# Antibody Fv edits against a DUF1918 domain-containing protein

The binder covers a surface of a DUF1918 domain-containing protein from Actinomycetes where an aspartate-rich loop runs beside hydrophobic strand residues and an exposed tyrosine. All structures and outcomes here are computed, and none has been checked by experiment.

Target sequence, which may be one domain of the protein: MNAHRGDEILLQPPGAGHPVRDGEVIGVDDPDGFPPYLVRWSDGRTTLLYPGPDAQVKHLHGCGSPPDPTQD

Starting Fv: VH: QVQLQQPGAELVKPGASVRLSCKASGYTFTRHAIYWVRQRPGQGLQSIGGINPRNGKTNFNERFKTKATLTVDKSSSIAYLQLNSLTSEDSAVYYCTRLLAIEKLKLLDYWGQGTLVTVSA VL: DIQMTQTTSSLSASLGDRVTISCRASQDVSNELNWYQQKPDGTVKLLIYYANNLHSGVSSRFSGSGSGTDYSLTIKNLEQEDIATYFCQQGKNLPYTFGGGTKLEIK

Numbering is sequential along each chain and follows no antibody scheme. Binder residues carry the prefix VH or VL, and all others belong to the target. The site includes the loop residues V28 to D32, F34 to P36 and Y50, and the strand residues I26, G27, L38 and T46 to L48. Each variant is made from the running best and compared with it.

## VH A101->K and VH E103->L

Both edits lie in CDR-H3, where VH A101 makes a backbone hydrogen bond to D29 and VH E103 pairs with R5 while resting against L38. Predicted binding is improved, and this variant becomes the running best.

VH K101 keeps the backbone bond, and VH L103 gives up the salt bridge to pack on I26 and L38. Leucine may suit this hydrophobic patch better than a carboxylate, and lysine adds positive charge near an acidic loop, but the two contributions cannot be separated.

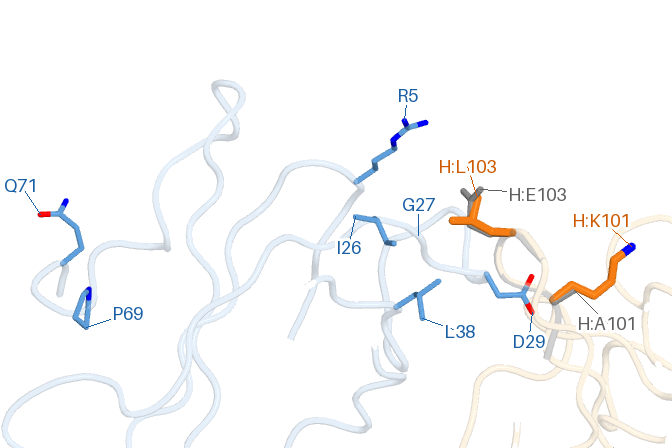
VH E103->L and VH A101->K, with old side chains in gray, new ones in orange and target residues, including R5, I26, D29 and L38, in blue. Throughout, dashed lines are the polar contacts of just the one model drawn; the discussion ignores those that don't recur across predictions.

## VH L100->F

VH L100, in CDR-H3, sits against D29, P36 and L48. Replacing it with phenylalanine is computed to be strongly unfavorable, so the leucine stays.

The variant has no reliable placement on the target. The space among these residues probably fits a branched aliphatic side chain better than a larger, rigid ring.

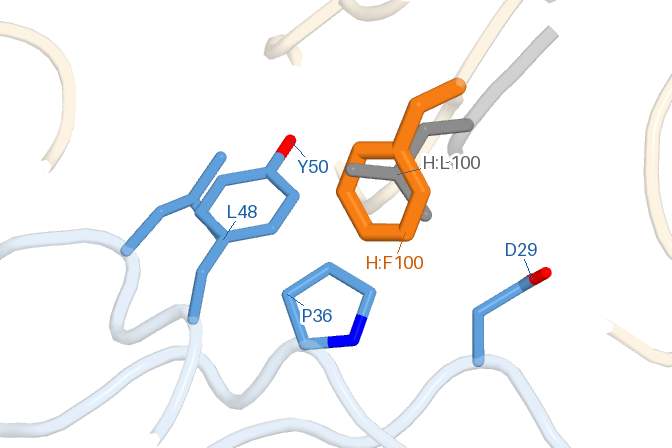
VH L100->F with target D29, P36, L48 and Y50.

## VH R31->L and VH R54->Q

VH R31 of CDR-H1 forms salt bridges with D30 and D32 and packs on D30 and F34, while VH R54 of CDR-H2 only grazes P31 and D32. The pair reduces predicted binding and is set aside.

VH L31 lies against D30 and P31, and VH Q54 makes no lasting contact. Removing both arginines from beside the acidic loop likely costs electrostatic attraction.

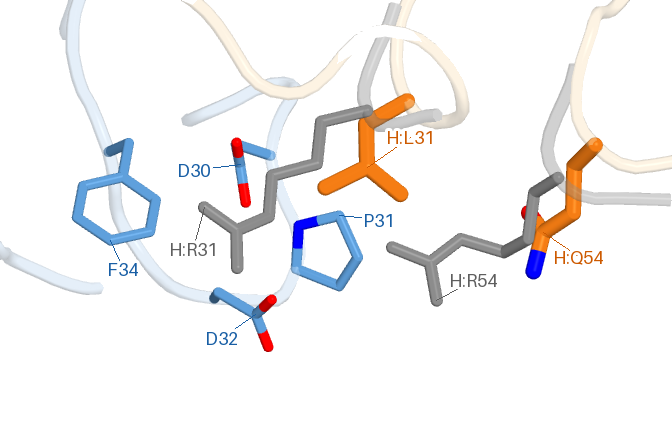
VH R31->L and VH R54->Q with target D30, P31, D32 and F34.

## VH L105->F

VH L105, in CDR-H3, contacts L38. With phenylalanine here, predicted binding is essentially unchanged, and the running best stands.

The ring reaches T46 as well as L38, but the binder shifts and VH Y110 no longer packs on Y50. The gain and the loss may offset each other.

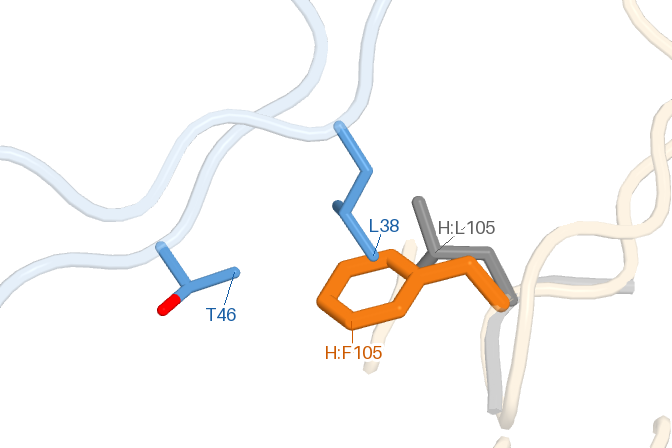
VH L105->F with target L38 and T46, the old binder laid onto the new pose.

## VH L99->D, VH Y110->Q and VL Y49->Q

In CDR-H3, VH L99 brushes D29 and VH Y110 packs on Y50. The framework residue VL Y49 lies against L48 and hydrogen bonds to its backbone. Predicted binding falls sharply, and none of the edits is kept.

The complex cannot be modelled with confidence. The edits remove two contacting rings and put a negative charge near D29, and any of these could be responsible.

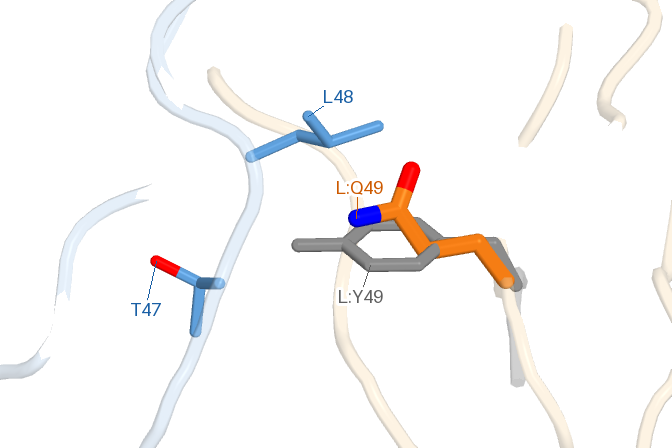
VL Y49->Q with target T47 and L48.

## VH R31->L, VH L103->V and VH L105->F

VH R31 bridges to D30 and D32, VH L103 contacts I26 and L38, and VH L105 also rests on L38. The combination is computed to be unfavorable and is dropped.

Its position on the target is uncertain. Since VH L105->F is neutral alone, the lost arginine charge or the shorter reach of valine is the likelier cause, though the edits may interact.

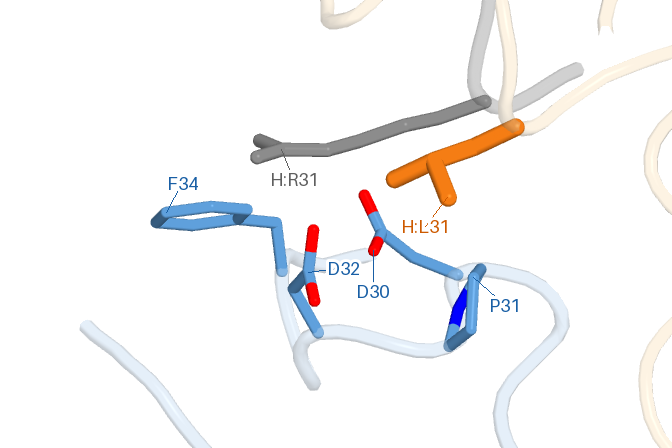
VH R31->L with target D30, P31, D32 and F34, the variant laid onto the earlier design's pose.

## VH L103->Y and VH L105->Q

These two leucines share L38, and VH L103 also reaches I26. Predicted binding is reduced, so both remain in the running best.

VH Y103 keeps L38 but trades I26 for P69, T70 and Q71 near the target's C-terminus. VH Q105 still touches L38. Contacts with a possibly mobile tail, together with a polar amide on L38, may be a poor substitute for compact hydrophobic packing.

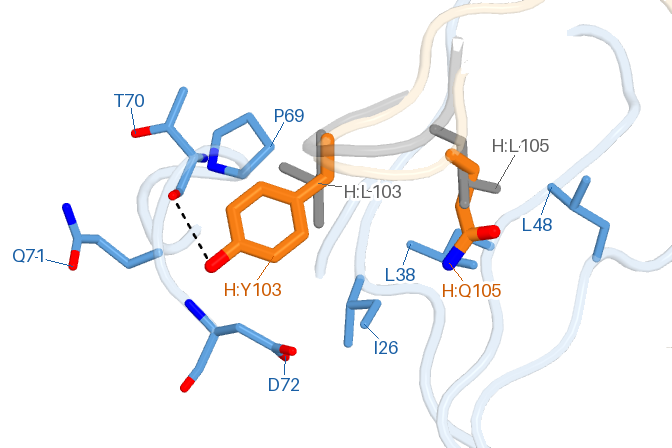
VH L103->Y and VH L105->Q with target residues including I26, L38, P69, T70 and Q71.

## VH L100->A and VH D109->L

VH L100 spans D29, P36 and L48, and VH D109, later in CDR-H3, hydrogen bonds to Y50. This variant is computed to be unfavorable and goes no further.

VH A100 reaches only D29, while VH L109 is in marginal contact with P36 and Y50. The binder moves: VH R98 gains a salt bridge to D29 and VH R31 meets P31, but VH R31 loses its hold on D30 and D32. The new contacts apparently do not repay the lost packing and polar interactions.

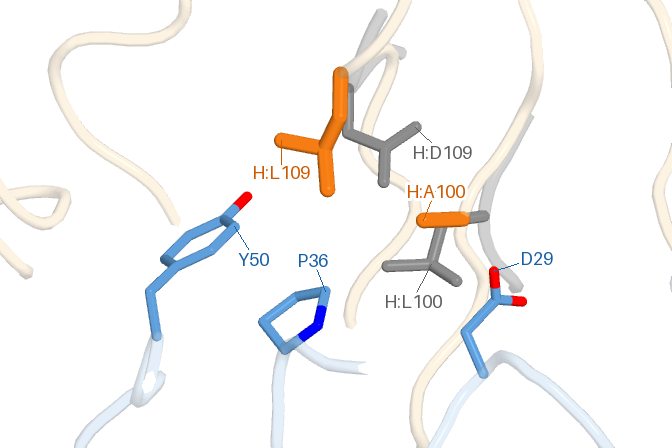
VH L100->A and VH D109->L with target D29, P36 and Y50, the old binder laid onto the new pose.

## VH R31->L

Here the only edit is at VH R31, which packs on D30 and F34 and pairs with D30 and D32. Leucine reduces predicted binding and is not retained.

VH L31 again rests on D30 and P31, with no polar interaction. This suggests that the acidic loop needs a polar partner here, and the edit could account for the losses in both earlier variants containing it.

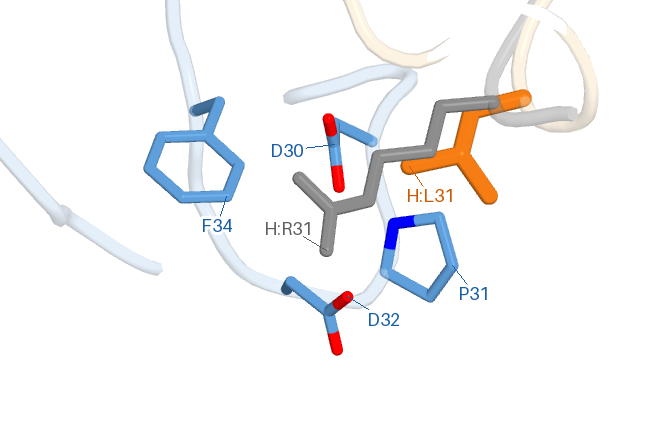
VH R31->L with target D30, P31, D32 and F34.

## VH L99->V

VH L99 has only a glancing contact with D29. Valine leaves predicted binding about the same, and the running best is not replaced.

VH V99 touches D29 just as lightly, so the position seems to contribute little direct contact with either side chain.

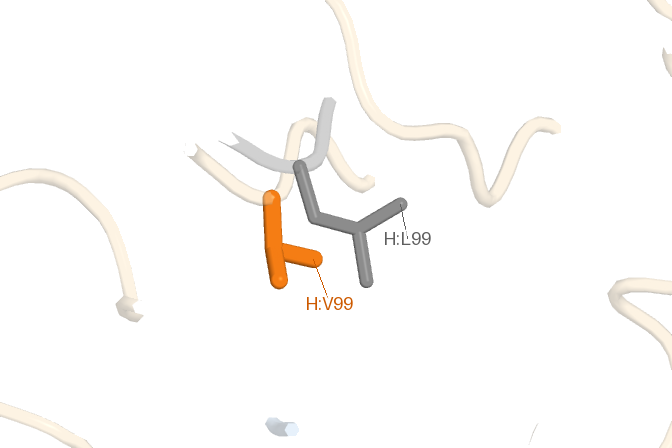
VH L99->V, with no target residue near enough to be drawn.

## VH L103->E and VL Y49->K

VH L103 covers I26 and L38, and VL Y49 engages both L48 and its backbone. The double edit is computed to be highly unfavorable and is discarded.

No dependable pose emerges. Both edits put charges against hydrophobic residues, which is probably costly. The starting design has a defined interface with VH E103, which casts some suspicion on the loss of VL Y49 without isolating it.

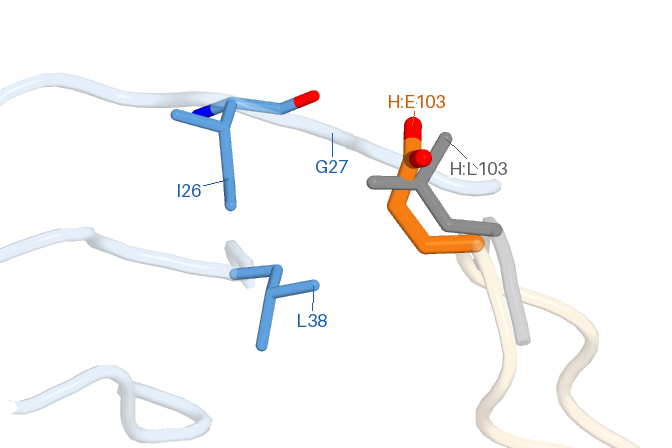
VH L103->E with target I26, G27 and L38, the variant laid onto the earlier design's pose.

## VH R98->L, VH L99->I and VH L103->I

Within CDR-H3, VH R98 skims P36 and Y50, VH L99 skims D29, and VH L103 packs on I26 and L38. Predicted binding is reduced, and the three are not carried forward.

The binding arrangement is poorly defined, and the former contacts do not explain why. An arginine at the base of CDR-H3 often supports the loop, so its removal is one possible cause.

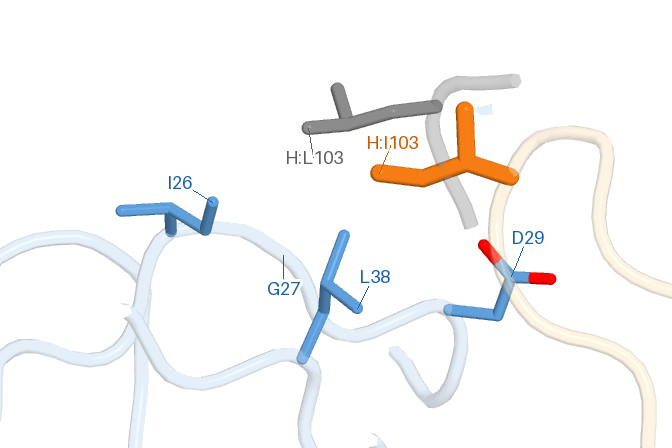
VH L103->I with target I26, G27, D29 and L38.

## VH R54->W, VH L103->R and VH L107->F

VH R54 lies at the fringe of P31 and D32, VH L103 contacts I26 and L38, and VH L107 of CDR-H3 just reaches L48. A large reduction in predicted binding follows, leaving the running best in place.

The variant cannot be positioned with any certainty. Arginine may be ill suited to the hydrophobic patch, or the two larger rings may crowd the interface.

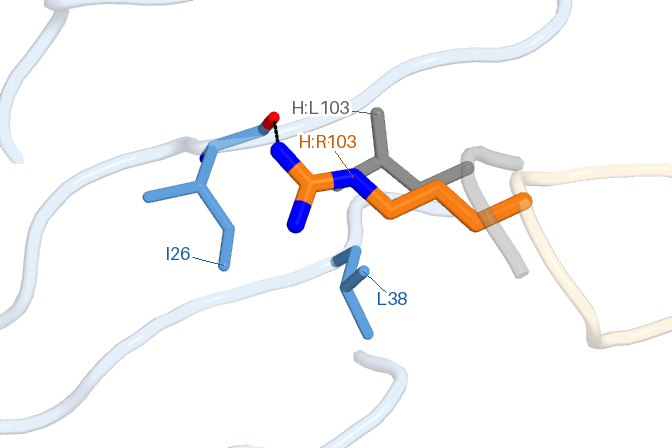
VH L103->R with target I26 and L38.

## VH L103->I

This edit swaps the leucine over I26 and L38 for its isomer. It is computed to be roughly neutral, and VH L103 is kept.

VH I103 contacts only I26, and VH K101 loses its backbone bond to D29, without evident cost. The position appears to accept either aliphatic shape, which points toward the other edits in the earlier variant containing VH I103.

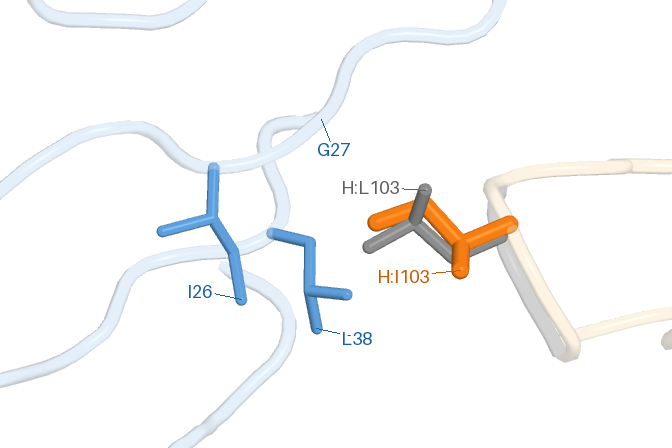
VH L103->I with target I26, G27 and L38.

## VH R31->H

Histidine replaces the arginine that pairs with D30 and D32 and packs on D30 and F34. The edit is computed to be favorable and enters the running best.

VH H31 hydrogen bonds to D30 and packs along D30, P31 and D32, while the neighboring VH H32 gains contact with D30. The salt bridges are therefore dispensable in the model. The compact ring likely succeeds by combining close packing with a polar bond that leucine cannot make.

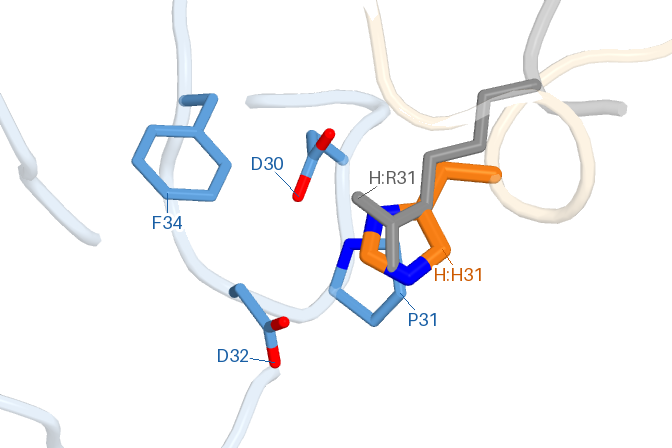
VH R31->H with target D30, P31, D32 and F34.

## VH H31->Y and VH L103->Y

VH H31 bonds to D30 and lines the loop through D32, while VH L103 sits on I26 and L38. With two tyrosines, predicted binding is greatly reduced, and neither is adopted.

VH Y31 touches only P31. VH Y103 packs on L38 and hydrogen bonds to the I26 backbone, but VH H32 loses D30 and VH L105 loses L38. The larger rings may disturb both regions, with their shares of the loss unresolved.

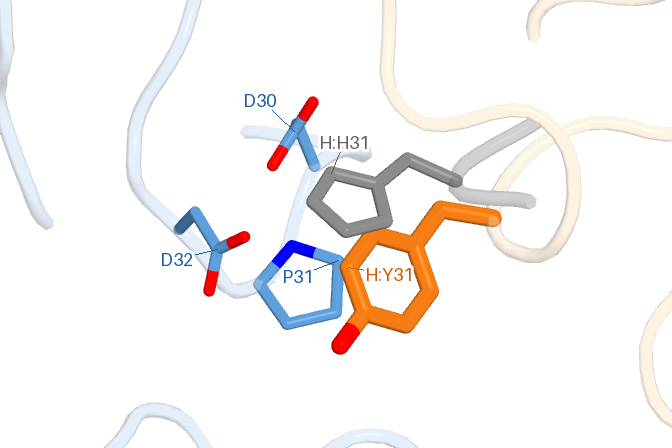
VH H31->Y with target D30, P31 and D32.

## VH L100->N and VH L105->G

VH L100 contacts D29, P36 and L48, and VH L105 contacts L38. This pair is computed to be very unfavorable, so both leucines are retained.

The model yields no trustworthy complex. The edits strip away hydrophobic surface that faces the target, and glycine may also loosen CDR-H3.

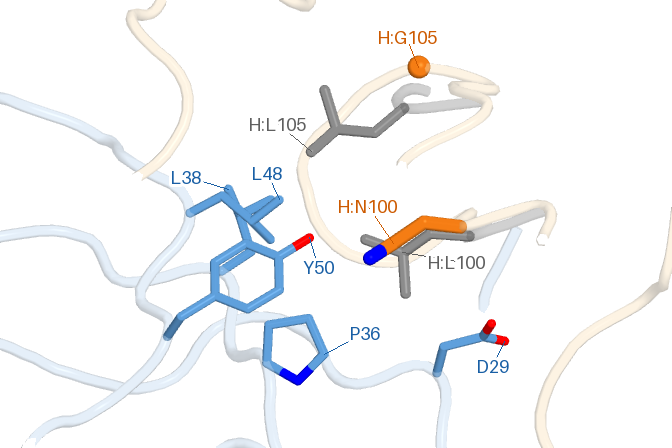
VH L100->N and VH L105->G with target D29, P36, L38, L48 and Y50, the variant laid onto the earlier design's pose.

## VH H32->Y, VH L108->F and VL K92->N

VH H32 of CDR-H1 hydrogen bonds to D29 and packs on D29 and D30. VH L108 in CDR-H3 and VL K92 in CDR-L3 have no persistent target contact. Predicted binding is improved, and all three edits join the running best.

VH Y32 packs on the same aspartates without the hydrogen bond, VH F108 and VL N92 still make no regular contact, and VH L103 loses L38. These contacts do not explain the gain. An indirect effect on loop conformation is possible, and no single edit can be credited.

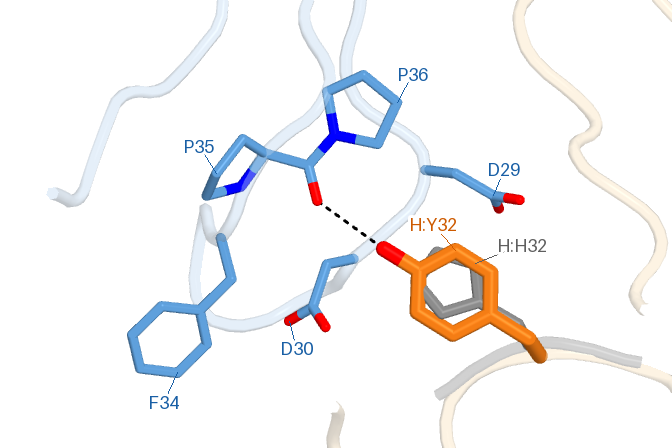
VH H32->Y with target D29, D30, F34, P35 and P36.

## The resulting design

The best design overall carries VH R31->H, VH H32->Y, VH A101->K, VH E103->L, VH L108->F and VL K92->N. Its predicted binding is greatly improved over the start, and its interface is modelled with confidence.

Final Fv: VH: QVQLQQPGAELVKPGASVRLSCKASGYTFTHYAIYWVRQRPGQGLQSIGGINPRNGKTNFNERFKTKATLTVDKSSSIAYLQLNSLTSEDSAVYYCTRLLKILKLKLFDYWGQGTLVTVSA VL: DIQMTQTTSSLSASLGDRVTISCRASQDVSNELNWYQQKPDGTVKLLIYYANNLHSGVSSRFSGSGSGTDYSLTIKNLEQEDIATYFCQQGNNLPYTFGGGTKLEIK

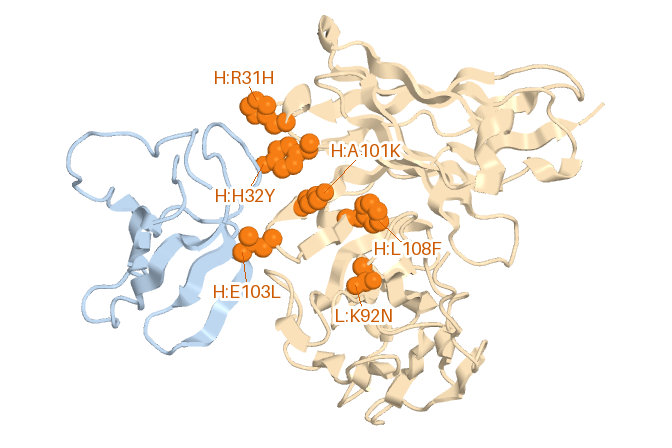
The whole final complex, with the target in pale blue, the binder in pale orange and side chains that differ from the start as orange spheres.

## What the target wants from a binder

At the acidic loop, the predictions favor a compact polar ring at VH 31 that bonds to D30 and packs through D32. Histidine does better than arginine, which does better than leucine. VH Y32 adds packing on D29 and D30, and VH K101 binds D29 through a backbone hydrogen bond.

Across the strands, they favor medium-sized aliphatic side chains. VH L100 spans D29, P36 and L48, the unedited VH I102 covers G27 to D29 and L38, and VH L105 rests on L38, where phenylalanine is also tolerated. Leucine and isoleucine fare alike at VH 103, although that position has no firm contact in the final model.

Around L48 and Y50, the favored design keeps VL Y49 for packing and a backbone bond to L48, and VH D109 for a hydrogen bond to Y50. VH Y110, VL H55 and VL S56 also pack on Y50.

The clearest edits to avoid are phenylalanine at VH 100 and leucine at VH 31, each computed to be unfavorable alone. On weaker evidence from combined edits, the predictions also disfavor small or polar residues at VH 100, tyrosine at VH 31, charged residues or tyrosine at VH 103, and replacement of VL Y49.